Target, an XRE family transcriptional regulator from Eubacteriales (possibly one domain of it): MKAKYIGERITELRLKMEVSEYQMSYDLGHNKNYIRAITSGRSLPSVTGLFDIIDYFGLTPSEFFDTDYWNDMSEDL

Starting nanobody, numbered sequentially along its chain: QVQLVESGGGLVQAGGSLRLSCAASGFTFSRGWMHWYRQAPGKEREWVAAINPNGKYSHYADSVKGRFTISRDNAKNTVYLQMNSLKPEDTAVYYCNVVLYVPGGGLESYWGQGTQVTVSS

Modelled complex:
Amino acid sequence: MKAKYIGERITELRLKMEVSEYQMSYDLGHNKNYIRAITSGRSLPSVTGLFDIIDYFGLTPSEFFDTDYWNDMSEDL
Amino acid sequence: QVQLVESGGGLVQAGGSLRLSCAASGFTFSRGWMHWYRQAPGKEREWVAAINPNGKYSHYADSVKGRFTISRDNAKNTVYLQMNSLKPEDTAVYYCNVVLYVPGGGLESYWGQGTQVTVSS
């Protein structure tokens, strides 16, 4: 569940910003399937790769994770 | 309050050029993903171009690639669309758009009023 957040958040941001998975992979200096593999759940980025993705969107790490998914978890603790 | 004000539209002959500007205020401009969209009468609004917050990455619809260039000047809070080799099918109202992060994980779009571009044959 938590790992799926990465792919789903990337998809949400990417679609809103009008960039394809292929173009995003290329911009980040990876093979054309890099983003697709992450968003499909076949792989996870490295920690460095995740920060590169967050920077690509112009967000801070905290902003990438600032959604109801994580924010609502504190109510369960 | 977010405000986007487009300018630079007008009437131009086919093959000509125009440069559109979008003056932005009410947000941290350097944090916004900026877009241009267009809408011809009776058609759905169509995405044209995007540029990321620091200006490093830009992308275009296939119909305008090679003819249009998006750029931004973060010191002037302005995004531009240079339109070259204009065709009658480029006739539309052109809208500036920004996508901003808002606390709580939301992504919000804000729109300008639009500027008319008319390309005569």
């Amino acid at each position: 569940m938590k790992a799926k957040y990465i792919g789903e958040r990337i998809t949400e941001l990417r679609l809103k910003m009008e960039v394809s998975e292929y173009q995003m992979s290329y911009d980040l200096g990876h093979n054309k399937n890099y983003i697709r593999a992450i968003t499909s759940g076949r792989s996870l980025p490295s920690v460095t790769g995740l920060f590169d993705i967050i920077d690509y969107f112009g967000l801070t790490p905290s902003e990438f994770f600032d959604t109801d998914y994580w924010n609502d978890m504190s109510e369960d603790l | 309050q977010v405000q986007l004000v487009e300018s630079g539209g007008g009437l131009v002959q086919a093959g000509g050029s125009l440069r559109l500007s979008c003056a932005a205020s009410g947000f941290t401009f350097s944090r916004g993903w900026m877009h241009w969209y267009r809408q011809a009468p009776g058609k759905e609004r169509e995405w044209v171009a995007a540029i990321n917050p620091n200006g490093k990455y830009s992308h275009y619809a296939d119909s305008v690639k090679g003819r249009f260039t998006i750029s931004r000047d973060n010191a002037k809070n302005t995004v531009y669309l240079q339109m070259n080799s204009l065709k009658p099918e480029d006739t539309a109202v052109y809208y500036c758009n920004v996508v901003l992060y808002v606390p709580g994980g939301g992504l919000e779009s804000y729109w300008g009023q639009g500027t008319q571009v008319t390309v005569s044959s």

The site is largely helical. It combines the target's nonpolar L13, M17 and V19 and aromatic Y56 and F57 with the acidic E18, D27, E63 and D66 and the basic R9 and K16. The nanobody meets it with all three CDR loops, while its framework residues Y37 and W47 engage the target's E18. None of these binders has been made or assayed, so every structure and binding effect here is a prediction.

## Candidate 1: CDR2

What do Y57→F and H59→D do to the starting nanobody? They are predicted to weaken binding, and neither is kept. The binder's Y57 lies against the target's D27 and Y56, while its H59 touches V19 and Q23 and hydrogen-bonds to D27. The variant has no reliable pose, but an aspartate at 59 plausibly trades that bond for repulsion from D27.

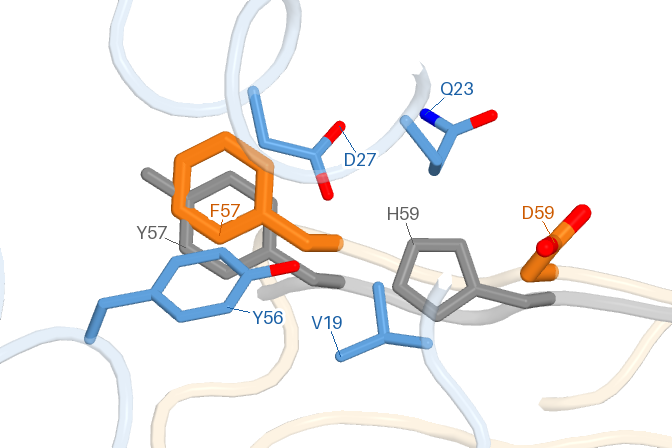
H59→D and Y57→F near the target's V19, Q23, D27 and Y56, with old side chains gray, new ones orange and target residues blue. In every panel, a dashed line is a polar contact in that particular model; only those that persist from model to model count as bonds in the text.

## Candidate 2: CDR1 and CDR3

How does the binder fare with H35→A, Y101→R, G104→N and G105→N? Predicted binding diminishes, so the starting design stays. Its H35 rests on the target's M17 and E18, its Y101 hydrogen-bonds to D66, and the glycine backbones bond to D66 and, from G105, to R9. Alanine may leave a gap and the asparagines may strain the loop, but with no dependable pose the cause remains open.

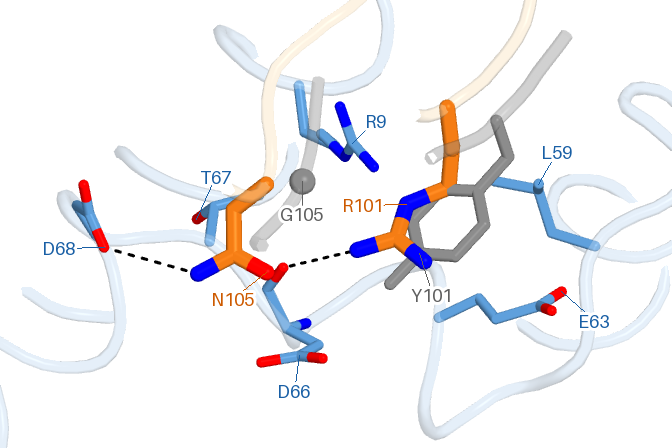
Y101→R and G105→N with the target's R9, L59, E63 and D66.

## Candidate 3: CDR1 and CDR2

What follows from W33→M with Y57→R? The pair is predicted to weaken binding sharply and is dropped. The binder's W33 spreads over the target's M17, Y56 and F57, a surface that a slim methionine probably covers less well. Arginine at 57 could in principle pair with the target's D27, yet no convincing complex emerges.

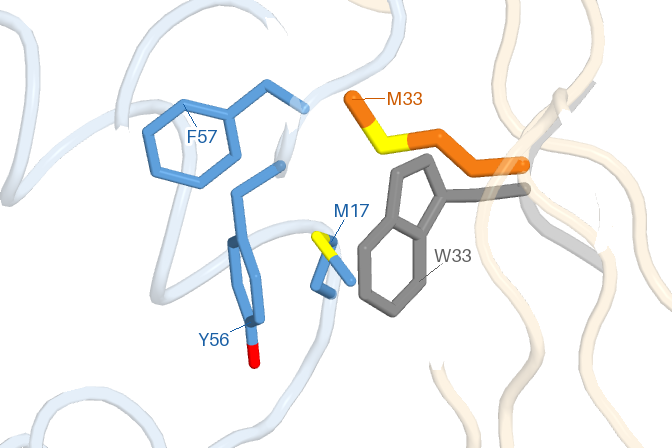
W33→M beside the target's M17, Y56 and F57.

## Candidate 4: two tyrosines

What happens with Y57→K and Y101→R? A large loss of binding is predicted, and both tyrosines stay. The binder's Y57 lies on the target's D27 and Y56, and its Y101 on L59, E63 and D66. Positive charges might seem to suit these acidic neighbors, but the variant cannot be placed reliably, suggesting that charge does not replace the packing of the rings.

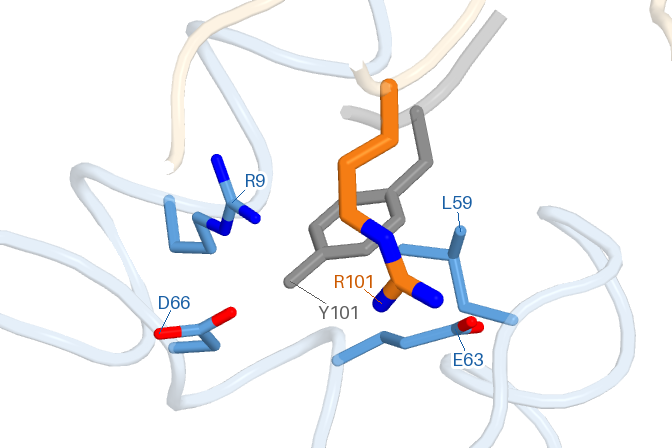
Y101→R laid onto the earlier design's pose, near the target's R9, L59, E63 and D66.

## Candidate 5: positions 50 and 59

What is the effect of A50→V and H59→K? Together they are predicted to diminish binding greatly, and neither is retained. The binder's A50 only grazes the target's M17, and valine may crowd that spot. Lysine could complement the target's D27, but may fit against V19 and Q23 less well than the compact histidine ring. Neither idea can be checked, because the pose is uncertain.

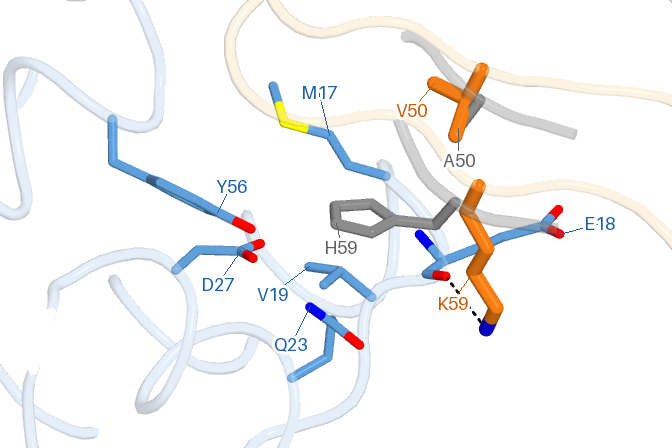
H59→K and A50→V near the target's M17, V19, Q23 and D27.

## Candidate 6: CDR3

How do G104→Y and S109→M affect the complex? They are predicted to weaken binding, leaving the starting design in place. The binder's Y104 keeps the backbone hydrogen bond to the target's D66, and M109 settles against K16, which serine hardly reached. These contacts do not explain the loss.

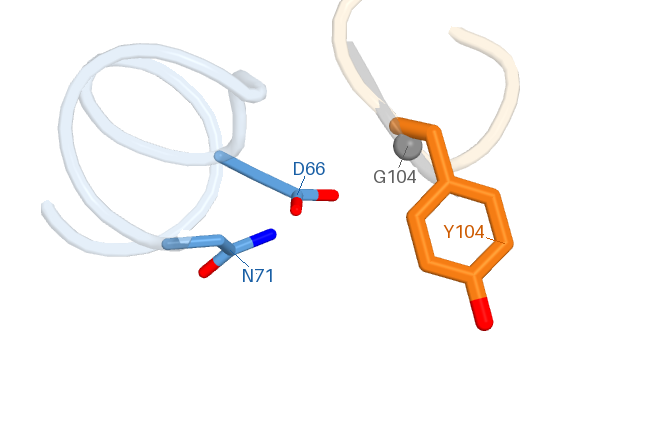
G104→Y beside the target's D66 and N71.

## Candidate 7: positions 53 and 99

What comes of P53→Q and V99→K? This pair is predicted to boost binding and becomes the best design so far. The binder's P53 merely brushes the target's F57 and G58, whereas Q53 rests on G58 and hydrogen-bonds to the backbone of D55 and Y56. Its K99 lies against the target's K16, as valine did.

Nearby, the binder's W33 and Y57 gain hydrogen bonds to the target's backbone at Y56 and D27, respectively. Glutamine can donate hydrogen bonds and proline cannot, making it the likelier contributor, though its effect cannot be separated from that of lysine.

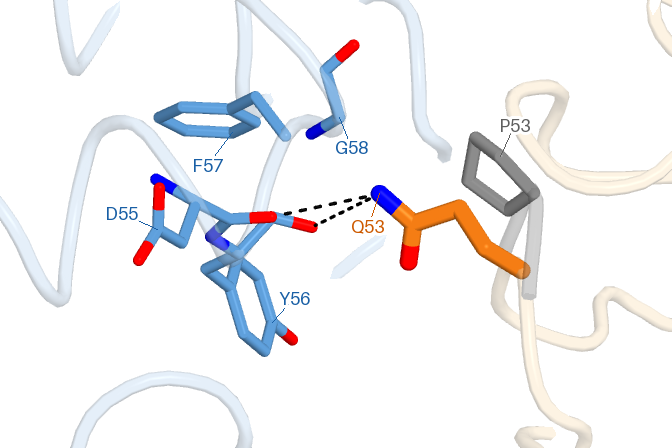
P53→Q with the target's D55, Y56, F57 and G58.

## Candidate 8: positions 103 and 104

What do P103→D and G104→D do to this design? Binding is predicted to weaken, so candidate 7 stands. The binder's position 103 loses its faint contact with the target's D66. At 104, the backbone hydrogen bond to D66 disappears and the new carboxylate sits near the target's D68, where like charges probably repel.

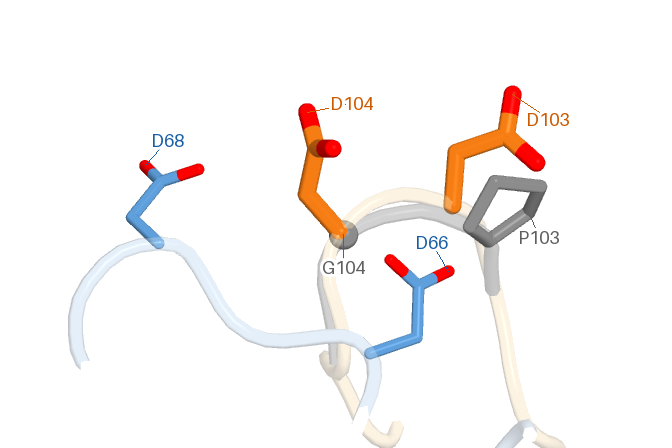
G104→D and P103→D near the target's D66 and D68.

## Candidate 9: positions 57 and 101

How does the binder respond to Y57→D and Y101→M? These substitutions are predicted to diminish binding severely and are discarded. No trustworthy pose remains. Aspartate would put a negative charge where the binder's Y57 packed against and bonded to the target's D27, while methionine lacks the ring that Y101 laid across L59, E63 and D66.

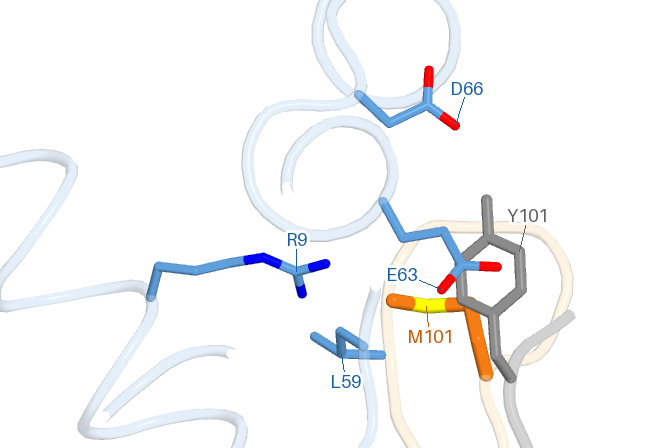
Y101→M with the target's R9, L59, E63 and D66.

## Candidate 10: positions 52 and 57

What results from N52→T with Y57→F? The combination is predicted to strengthen binding and is carried forward as the best design so far. The binder's T52 lightly touches the target's Y56, where asparagine had no lasting contact. Its F57 stays against D27 but gives up the backbone hydrogen bond and the contact with Y56, while its W33 now also reaches V19.

Better seating of the tryptophan may account for the gain. The result also hints that H59→D was the costly substitution in candidate 1, although the backgrounds differ.

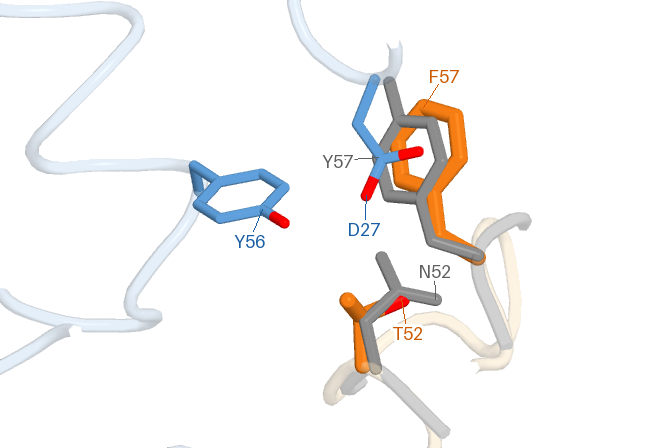
Y57→F and N52→T beside the target's D27 and Y56.

## Candidate 11: positions 53 and 57

What happens with Q53→P and F57→Y? Predicted binding weakens markedly, and candidate 10 remains ahead. The binder's Y57 regains its hydrogen bond to the backbone of the target's D27, but P53 loses the bond to D55 and only skims Y56, F57 and G58. Since candidate 7 improved with tyrosine at 57, losing the glutamine is the more plausible cause.

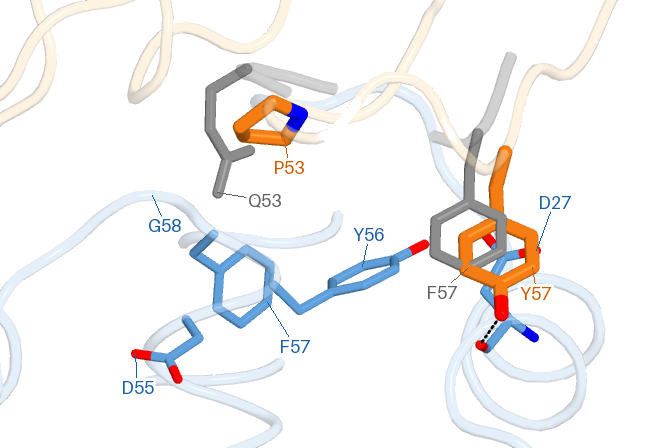
Q53→P and F57→Y with the target's D27, D55, Y56 and G58.

## Candidate 12: all three loops

What do G32→S, N54→D, P103→R and G104→S do together? They are predicted to boost binding, and all four enter the best design so far. The binder's positions 32 and 54 still make no stable target contact. Its R103 only brushes the target's D66, as proline did, and S104 preserves the backbone hydrogen bond to D66.

The contacts leave the gain unexplained. Arginine may favor this acidic region, or the serines may steady their loops, but no single substitution can take the credit.

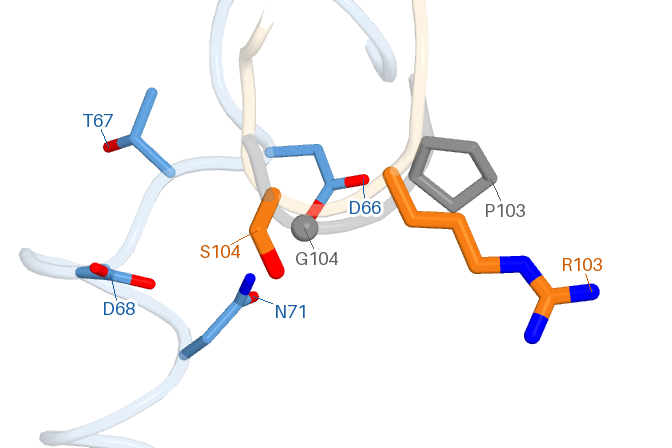
G104→S and P103→R near the target's D66, T67, D68 and N71.

## Candidate 13: CDR2 again

How does this design fare with Q53→P and F57→G? A steep drop in binding is predicted, and both are rejected. The binder's P53 again forfeits the hydrogen bond to the backbone of the target's D55, and G57, with no side chain, scarcely reaches D27. The binder's W33 picks up contact with the target's F57, apparently too little to compensate.

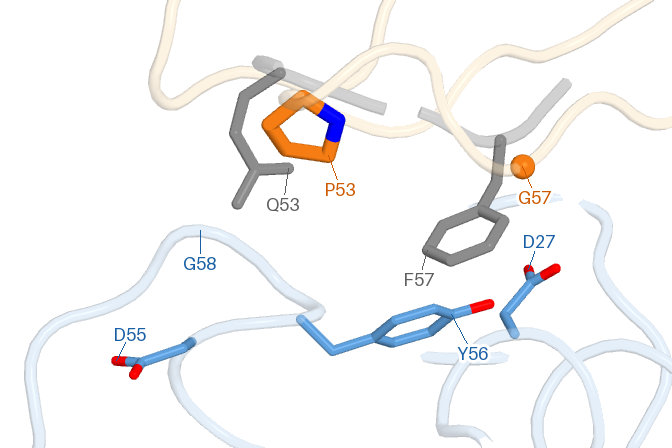
Q53→P and F57→G with the target's D27, D55, Y56 and G58.

## Candidate 14: positions 33, 52, 57 and 103

What follows from W33→F, T52→S, F57→P and R103→L? The set is predicted to weaken binding greatly and is set aside, with no reliable pose. The binder's W33 covers the target's M17, V19 and Y56 and bonds to the backbone of Y56; phenylalanine is smaller and lacks the indole NH. Proline also removes the aromatic ring beside the target's D27. The binder's T52 and R103 had only marginal contacts to lose.

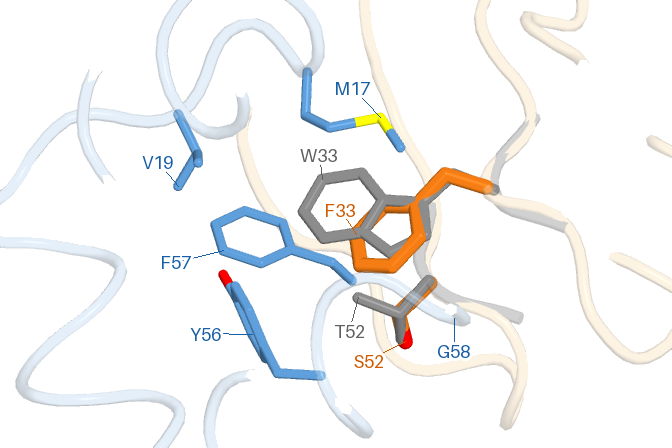
W33→F and T52→S laid onto the earlier design's pose, near the target's M17, V19 and Y56.

## Candidate 15: positions 101 and 103

What is the effect of Y101→F with R103→H? Predicted binding is essentially unchanged, so candidate 12 stays. The binder's F101 loses the hydrogen bond to the target's D66 but still lies on E63 and D66 and also touches L59. Meanwhile, H103 packs against D66 and hydrogen-bonds to it. The tyrosine hydroxyl may be dispensable, or histidine may make up for it.

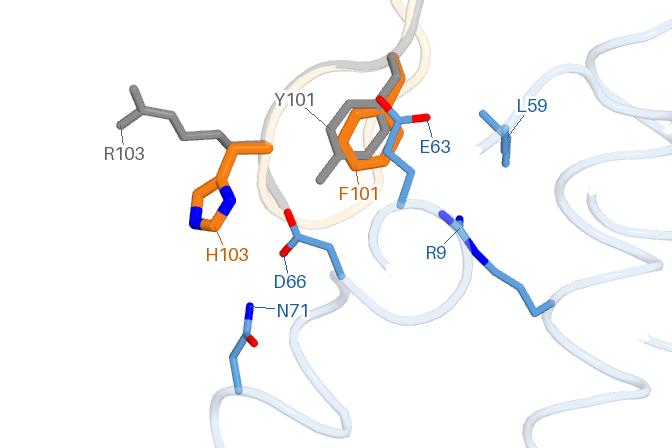
Y101→F and R103→H beside the target's L59, E63 and D66.

## Candidate 16: positions 33 and 99

What comes of W33→L and K99→N? They are predicted to diminish binding substantially and are not kept. The variant has no dependable pose. Leucine offers neither tryptophan's broad face for the target's M17, V19 and Y56 nor its hydrogen bond donor, and asparagine may pack against the target's K16 less well than lysine's long hydrocarbon stem.

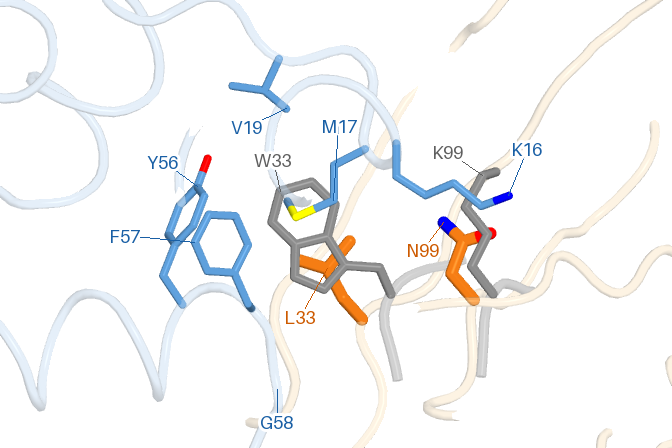
W33→L and K99→N near the target's K16, M17, V19 and Y56.

## Candidate 17: positions 57 and 104

What do F57→G and S104→G do? The pair is predicted to weaken binding and is dropped. The binder's G104 retains the backbone bond to the target's D66, but G57 loses most of its contact with D27. Elsewhere, the binder's Q53 bonds to the backbone of the target's Y56, K99 reaches M17 and Y101 reaches L59. The lost ring, or greater loop flexibility, may outweigh these additions.

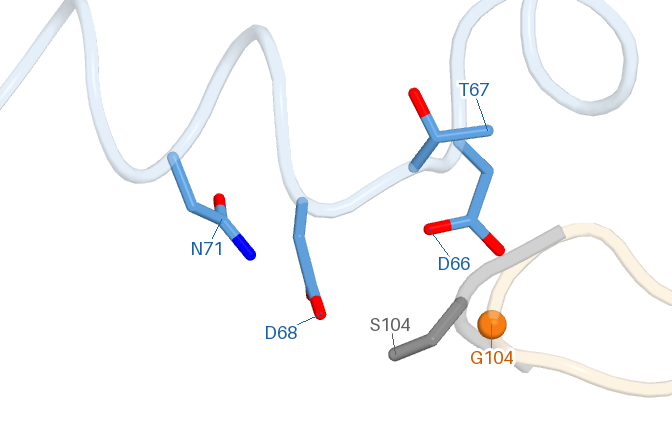
S104→G near the target's D66, T67, D68 and N71.

## What the predictions favor

Candidate 12 is the best design overall, with a confidently modelled interface and much stronger predicted binding than the start. It carries G32→S, N52→T, P53→Q, N54→D, Y57→F, V99→K, P103→R and G104→S.

Final nanobody: QVQLVESGGGLVQAGGSLRLSCAASGFTFSRSWMHWYRQAPGKEREWVAAITQDGKFSHYADSVKGRFTISRDNAKNTVYLQMNSLKPEDTAVYYCNVKLYVRSGGLESYWGQGTQVTVSS

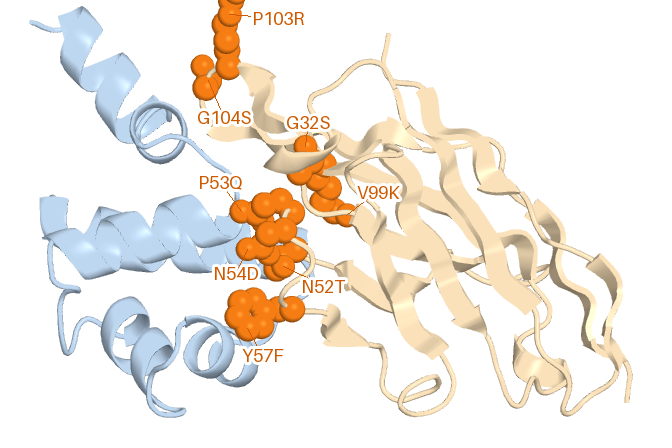
The final complex, with the target pale blue, the binder pale orange and side chains that differ from the start shown as orange spheres.

Every candidate changes several residues, so preferences at single positions are inferences. The predictions favor tryptophan at the binder's position 33, covering the target's M17, V19 and Y56. Beside it, the binder's H35, Y37 and W47 engage E18, and K99 and L107 lie against K16. In CDR2, they favor glutamine at 53 to reach the target's backbone at D55, an aromatic ring at 57 against D27, and histidine at 59 to bond to D27.

In CDR3, they favor an aromatic ring at 101 over the target's E63 and D66, with small residues at 104 and 105 whose backbones bond to D66 and, from 105, to R9. The patterns to avoid are smaller side chains at 33, a return to proline at 53, loss of the rings at 57, 59 or 101, and acidic residues facing the target's D27 or D68. Swapping those rings for positive charges is also disfavored, even beside the target's acidic residues.